User: The target is a carboxymuconolactone decarboxylase-like domain-containing protein from Alphaproteobacteria, possibly just one domain of it. Where does this 63-residue minibinder sit on it?

Target sequence: MAESPRDKGLALFAEIYGEDMARTTREHMESNTAFGAKQTEWTIDFAFGEVWSRDGLERKMRSCAVLGMLIASRAYDEIVYHTRMGLKNGLTRQELEEIFYSAIPYAGFPAAQSAKKAMLEAFAQIDAETARSQPPPR

Starting binder: QSAWVRKNPKAVDLLISLLRVAHKKNGPKSARIEELAKKVEEGGDAVAEKAYGQLLDIVLNIL

Predicted starting complex, target first:
């Protein structure tokens, strides 16, 4: 059976954020009546389900393009989240550093410096998560 | 701590951690994120589930 955009979007979301967060996201979307509920749906159905799920560009390469656009737009919070997504899509921290360098001549030093800060915050988040999952020696 | 949190411990931890790290400490969303996180962690099941959904909306609106 062909998967719906919703099913494709949630499957990709689960790859990045885990099965439990994807399941609770589906449940939330089914009952969500808040202001802006369609925006939440379109993040899953359209951004993830229709764009990120396309096989015409490898996800690693799509992350590079998205990060470049977000850096130029000075979208700090989005750079933090998309740094994490980029790592899940196969970018290394060294390759993220190269994206930061590329932003210097084409987005400017201030925008690139903000991107470096956002990337470092994402790395710190991942490192803290790793530390919490490793019990201390007895 | 609610039964909701106990059934969804990894999702709750990840979502709250994502939001706390990403947002500027003095940003307009910081106080709301902490209010909602407290409701997820300390509220009864219905309150915790609702607050979790509101945190999901915050993350999903910036992805």
């Amino acid at each position: 059976m062909a998967e719906s955009p919703r099913d494709k979007g949630l499957a990709l979301f689960a790859e990045i954020y885990g099965e439990d967060m994807a399941r609770t996201t589906r449940e939330h979307m089914e009952s969500n009546t808040a202001f802006g509920a369609k925006q939440t749906e379109w993040t899953i159905d359209f951004a993830f389900g229709e764009v990120w799920s396309r096989d015409g560009l490898e996800r690693k390469m799509r992350s590079c393009a998205v990060l470049g656009m977000l850096i130029a737009s000075r979208a700090y919070d989005e750079i933090v989240y998309h740094t994490r997504m980029g790592l899940k899509n196969g970018l290394t921290r060294q390759e993220l550093e190269e994206i930061f360098y590329s932003a210097i001549p084409y987005a400017g030093f201030p925008a690139a410096q903000s991107a470096k800060k956002a990337m470092l915050e994402a790395f710190a988040q991942i490192d803290a998560e790793t530390a919490r999952s490793q019990p201390p020696p007895r | 701590q609610s039964a909701w949190v106990r059934k969804n411990p990894k999702a709750v931890d990840l979502l709250i951690s994502l939001l706390r790290v990403a947002h500027k400490k003095n940003g307009p969303k910081s106080a709301r994120i902490e209010e909602l996180a407290k409701k997820v962690e300390e509220g009864g099941d219905a309150v915790a589930e609702k607050a979790y959904g509101q945190l999901l909306d915050i993350v999903l609106n910036i992805l």

Model: The site is mostly helical. The binder's second and fourth helices and its last residue cover a hydrophobic patch that includes target Phe13, Tyr17, Met21 and Tyr81, bordered by polar and charged residues. None of these binders has been made or assayed, so every structure and binding effect is a prediction. Each candidate is compared with the parent sequence, the best design so far.

User: How does the p.Asp13Asn substitution alter the binder's interaction with the target?

Model: The predicted interaction is essentially unaltered. Binder Asp13, in the second helix, forms a salt bridge with target Arg132, while neutral asparagine finds no lasting partner. The bridge therefore seems dispensable.

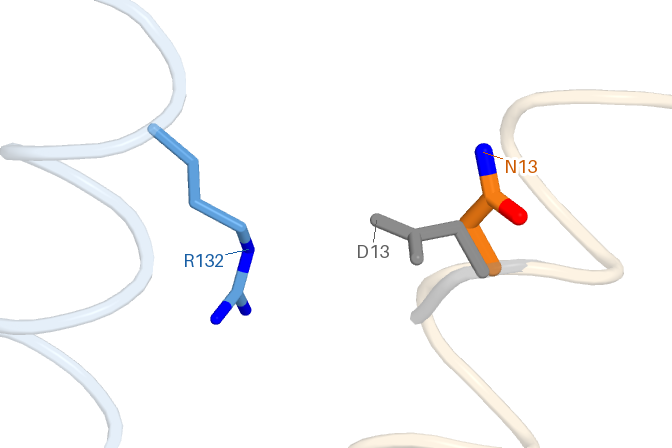
The p.Asp13Asn substitution beside target Arg132, with the old side chain gray, the new one orange and target residues blue. These views use one predicted model apiece and draw its polar contacts as dashes; the description keeps to bonds found in a majority of the models.

User: Does p.Leu15Lys favour binding or disfavour it?

Model: It strongly disfavours predicted binding. Binder Leu15, in the second helix, rests against target Met21, and with lysine the binder cannot be placed reliably. The likely cause is a charge where a hydrophobic contact is needed.

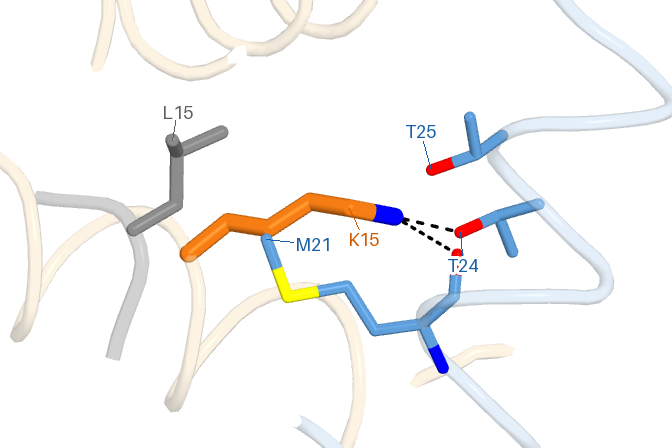
The p.Leu15Lys substitution with target Met21, Thr24 and Thr25.

User: Compared with the parent sequence, does the p.Leu56Ile candidate bind better?

Model: No, predicted binding is on a par. Binder Leu56, in the fourth helix, lies against target His28. Isoleucine, similarly hydrophobic, keeps that contact and also reaches target Met21, without evident benefit.

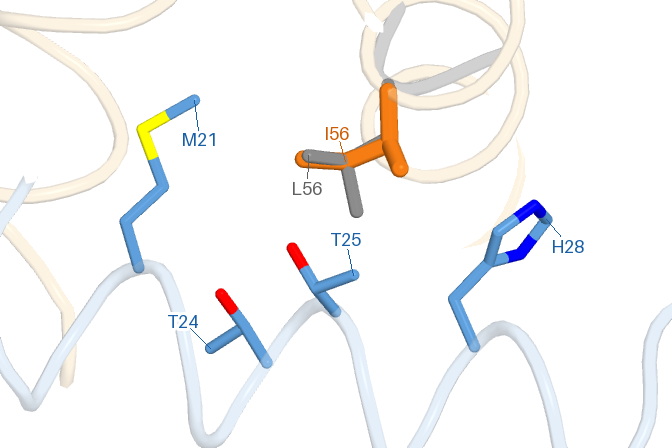
The p.Leu56Ile substitution with target Met21, Thr24, Thr25 and His28.

User: Should I worry about binding with p.Leu56Gln?

Model: Yes, binding is predicted to worsen. Glutamine still meets target His28 and adds a hydrogen bond to the backbone of target Thr24. Since isoleucine is tolerated, the position probably prefers a hydrophobic side chain, and the bond may not repay the cost of taking an amide out of water.

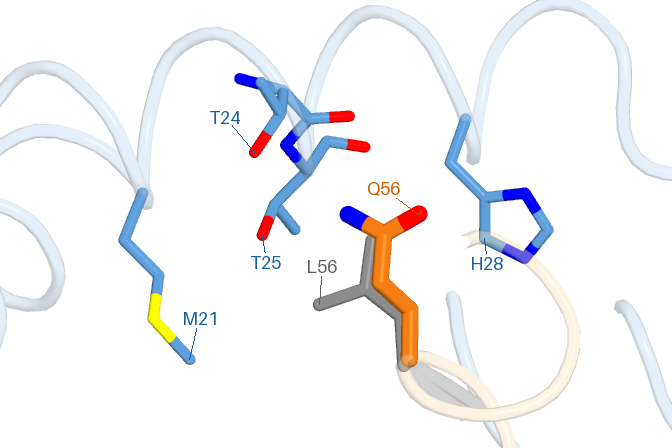
The p.Leu56Gln substitution with target Met21, Thr24, Thr25 and His28.

User: What does p.Val59Met do to the interaction?

Model: The predicted interaction is enhanced, and this candidate becomes the parent sequence. Binder Val59, in the fourth helix, only grazes target Tyr81. The longer, flexible methionine nestles among target Phe13, Tyr17, Met21 and Tyr81, apparently filling hydrophobic space that valine cannot reach. Nearby, binder Asn61 gains hydrogen bonds to target Gln39 and Thr40, and binder Ile62 meets target Asp77.

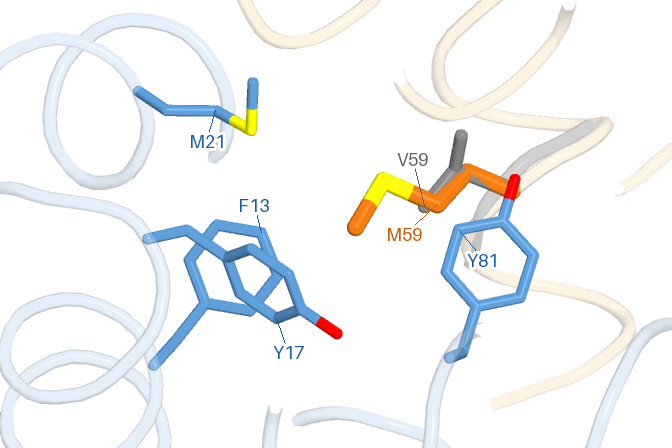
The p.Val59Met substitution with target Phe13, Tyr17, Met21 and Tyr81.

User: Is p.Ser17Glu favourable or unfavourable for binding?

Model: Highly unfavourable, by prediction. Binder Ser17, in the second helix, has a backbone hydrogen bond with target Gln125. Glutamate loses it and brings a negative charge near target Glu129, which suggests repulsion. Other contacts go too, including binder Met59 with target Tyr81.

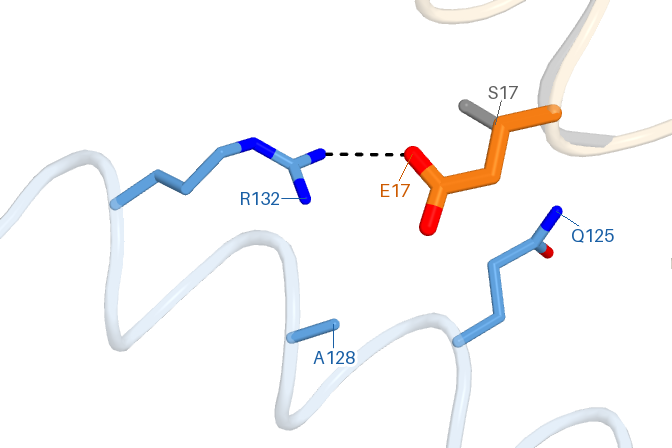
The p.Ser17Glu substitution with target Gln125, Ala128 and Arg132.

User: Does p.Ala11Tyr improve on the parent sequence?

Model: No, predicted binding declines sharply. Binder Ala11, in the second helix, fits against target Asp20 and Met21. Tyrosine holds no stable contact, and binder Leu14 parts from target Tyr17. The ring is probably too bulky for this spot.

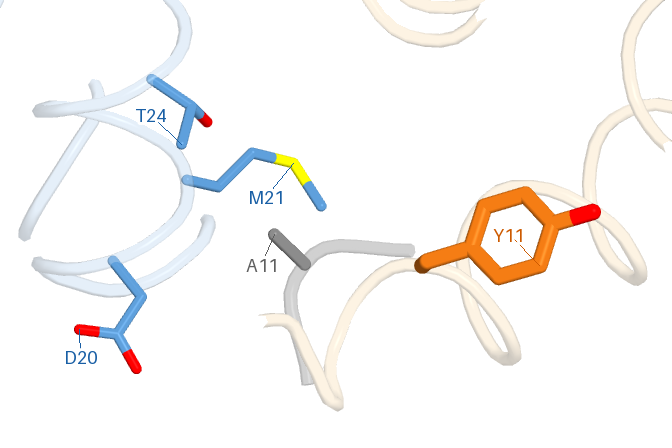
The p.Ala11Tyr substitution with target Asp20, Met21 and Thr24.

User: Should I worry about binding with p.Ile62Ser?

Model: No, it is expected to enhance binding, and it joins Met59 in the parent sequence. Binder Ile62, in the fourth helix, touches target Asp77, Glu78 and Tyr81. Serine keeps the latter two, while binder His23 gains packing and a hydrogen bond with target Tyr81. A small polar residue plausibly suits this acidic edge better than a hydrophobic one.

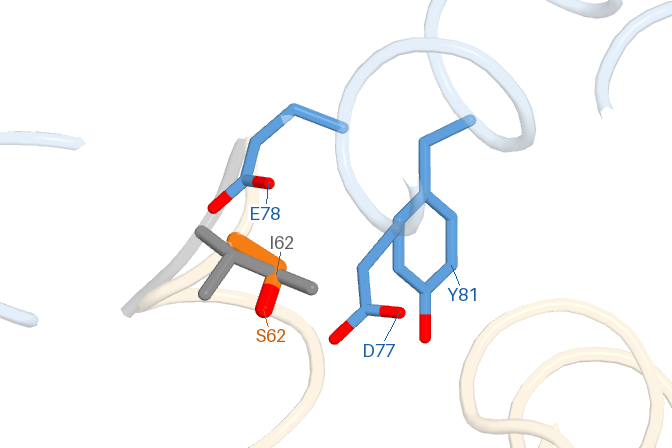
The p.Ile62Ser substitution with target Asp77, Glu78 and Tyr81.

User: How does p.Gln1Pro affect the interaction?

Model: It leaves the modelled interaction about the same. Neither residue, at the binder's amino terminus, makes a persistent contact with the target.

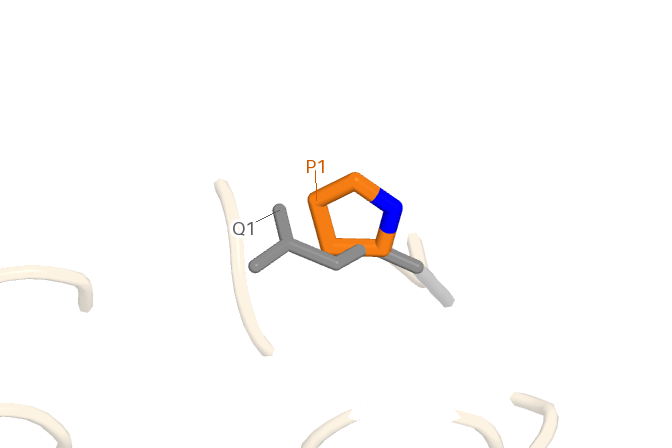
The p.Gln1Pro substitution, with no target residue near enough to draw.

User: Does p.Asn61Asp help binding or hinder it?

Model: Neither, the prediction suggests. Binder Asn61, in the fourth helix, leans on target Gln39, whereas aspartate only brushes target Gln39, Thr40 and Glu78. The asparagine's packing appears to contribute little.

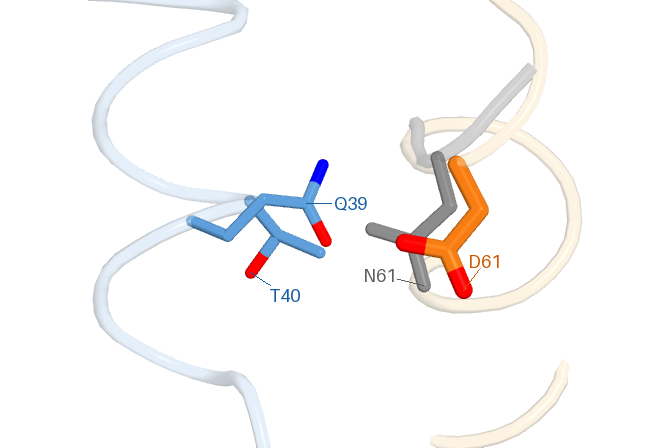
The p.Asn61Asp substitution with target Gln39 and Thr40.

User: Does the p.Ala22Leu candidate bind better than the parent sequence?

Model: No, computed binding declines. At this position in the second helix, alanine and leucine both touch target Val80 and Tyr81. Binder Val21 loses target Glu121 while binder Lys10 gains target Asp20, but these shifts do not clearly explain the decline.

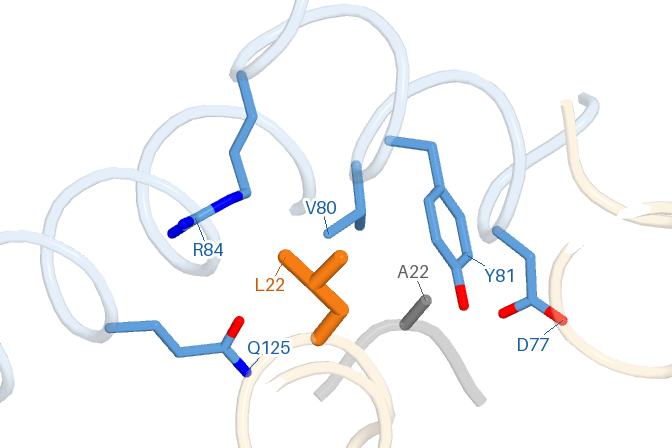
The p.Ala22Leu substitution with target Asp77, Val80, Tyr81 and Arg84.

User: Is p.Leu14Trp a cause for concern?

Model: Yes, binding is predicted to worsen greatly. Binder Leu14, in the second helix, sits against target Tyr17 and Met21. Tryptophan keeps both and extends to target Arg84 and Glu129, but binder Ala11 loses target Met21, and binder Leu18 trades target Arg84 for Tyr81. The large ring may be displacing its neighbours, so reaching more of the target need not mean fitting it better.

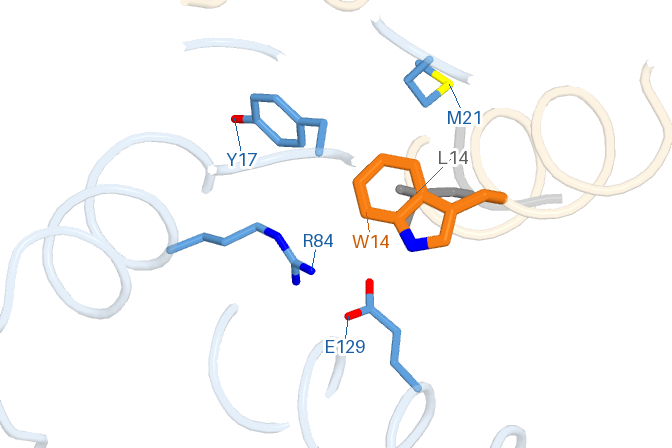
The p.Leu14Trp substitution with target Tyr17, Met21, Arg84 and Glu129.

User: How does p.Ala22Val change the interaction?

Model: The predicted interaction is much the same. Valine retains alanine's contacts with target Val80 and Tyr81 and adds Asp77. Binder Lys24 leaves target Tyr76 for a salt bridge with Glu121, with no apparent net gain.

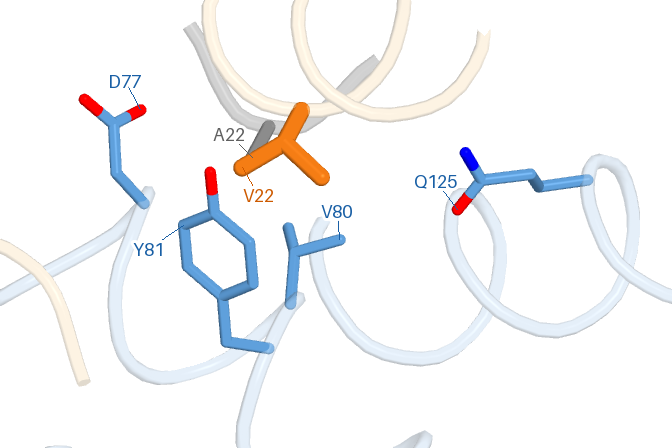
The p.Ala22Val substitution with target Asp77, Val80, Tyr81 and Gln125.

User: Does p.Ala22Tyr favour binding or disfavour it?

Model: Neither, as modelled. Tyrosine keeps target Val80 and Tyr81, reaches Ala122 and Gln125, and hydrogen-bonds to Arg84. Perhaps offsetting this, binder Leu18 loses target Arg84 and binder Val21 loses target Glu121. With valine and tyrosine both tolerated, size alone cannot explain leucine's result.

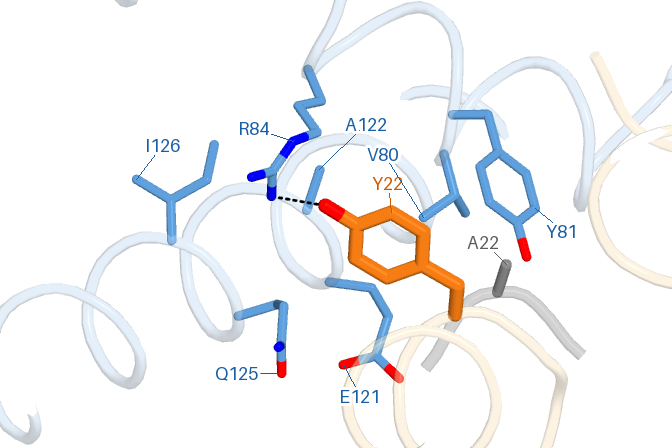
The p.Ala22Tyr substitution with target Val80, Tyr81, Arg84, Ala122 and Gln125.

User: Is binding with p.Val21Ser improved over the parent sequence?

Model: No, predicted binding is comparable. Binder Val21, in the second helix, lies against target Glu121 and Gln125. Serine keeps both and hydrogen-bonds to Glu121, so this polar surface does not seem to require a hydrophobic partner.

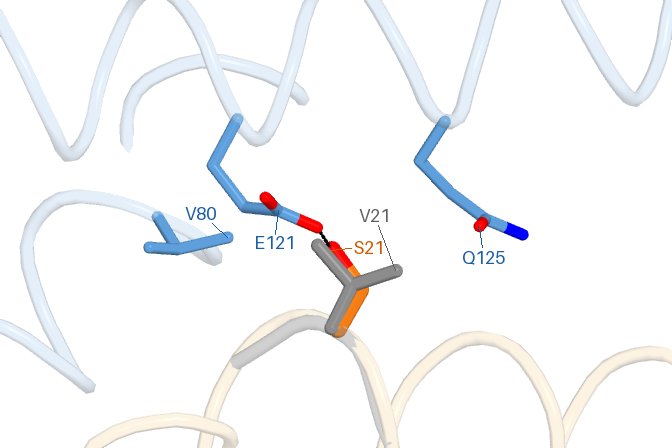
The p.Val21Ser substitution with target Val80, Glu121 and Gln125.

User: Should I be concerned about p.Lys24Gly?

Model: Yes, binding is expected to weaken. Binder Lys24, in a loop, rests on target Tyr76, though close to the positive charge of target Lys117. Glycine makes no sustained contact. Lost packing or a floppier loop may outweigh any relief from repulsion.

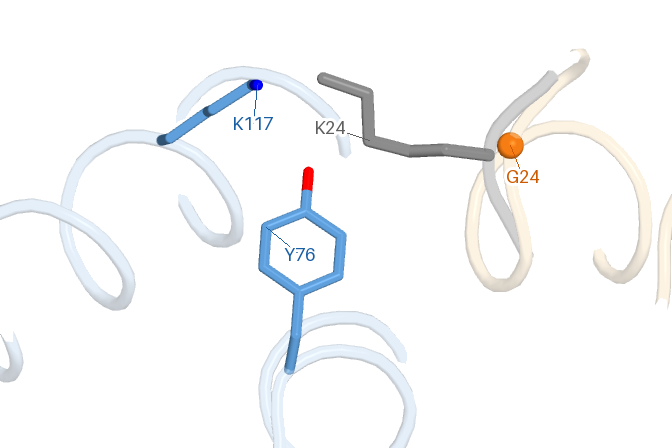
The p.Lys24Gly substitution with target Tyr76 and Lys117.

User: What effect does p.Met59Tyr have on the interaction?

Model: The computed interaction is about unchanged, so methionine stays. Tyrosine keeps target Tyr17, Met21 and Tyr81 and hydrogen-bonds to Tyr17, but gives up Phe13, while binder Ala22 loses target Val80 and Tyr81. Either large side chain seems able to fill this space.

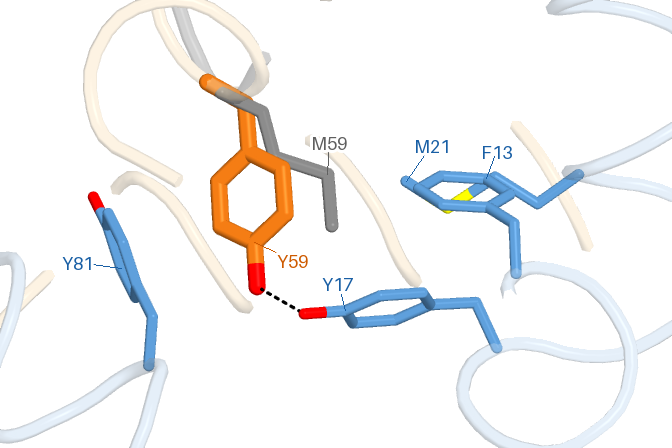
The p.Met59Tyr substitution with target Phe13, Tyr17, Met21 and Tyr81.

User: Does the p.Val21Thr candidate improve on the parent sequence?

Model: No, predicted binding is level. Threonine, shaped like valine, preserves the contacts with target Glu121 and Gln125 and hydrogen-bonds to Gln125. As with serine, the new bond may merely replace one with water.

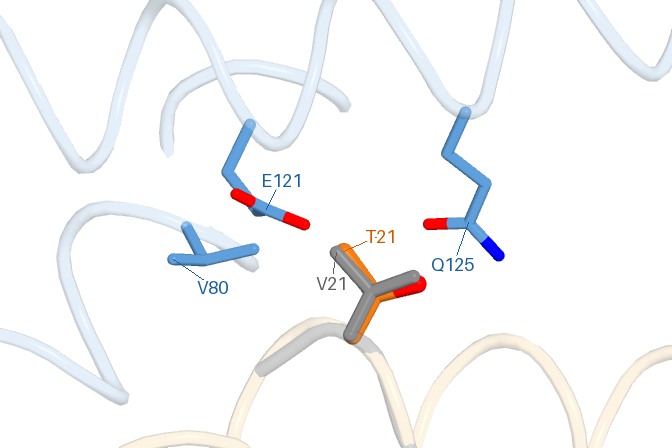
The p.Val21Thr substitution with target Val80, Glu121 and Gln125.

User: Which design is best overall?

Model: The candidate carrying p.Val59Met + p.Ile62Ser, which is predicted to bind far better than the starting binder and has a confidently modelled interface.

Final sequence: QSAWVRKNPKAVDLLISLLRVAHKKNGPKSARIEELAKKVEEGGDAVAEKAYGQLLDIMLNSL

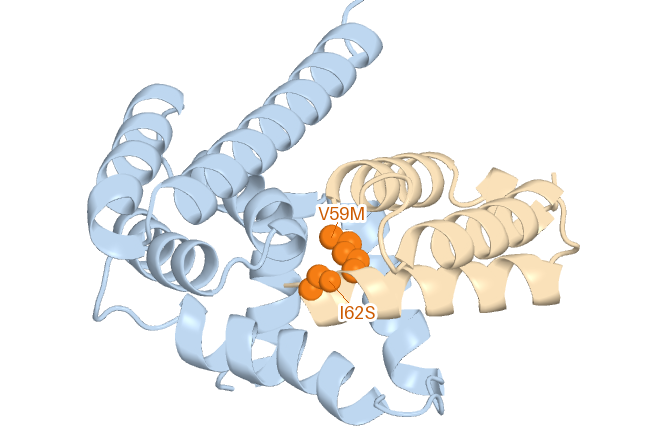
The whole final complex, with the target pale blue, the binder pale orange and the side chains from p.Val59Met + p.Ile62Ser as orange spheres.

User: What does this target want from a binder?

Model: The predictions favour well-fitted hydrophobic side chains around target Phe13, Tyr17, Met21 and Tyr81. On the binder, that means methionine or tyrosine at 59, leucine at 14 and 15, and a small residue at 11. They also favour leucine or isoleucine at binder position 56 against target His28, serine at 62 beside the target's acidic edge, and lysine over glycine at 24.

Binder Leu18, Leu60 and Leu63 add packing, and His23, Tyr52 and Asp57 add hydrogen bonds, though no substitution probes their importance. Binder positions 1, 13, 21 and 61 tolerate the changes tried.

The predictions argue against bulky rings at binder positions 11 and 14, a positive charge at 15, a negative charge at 17 near target Glu129, a polar amide at 56, and leucine at 22.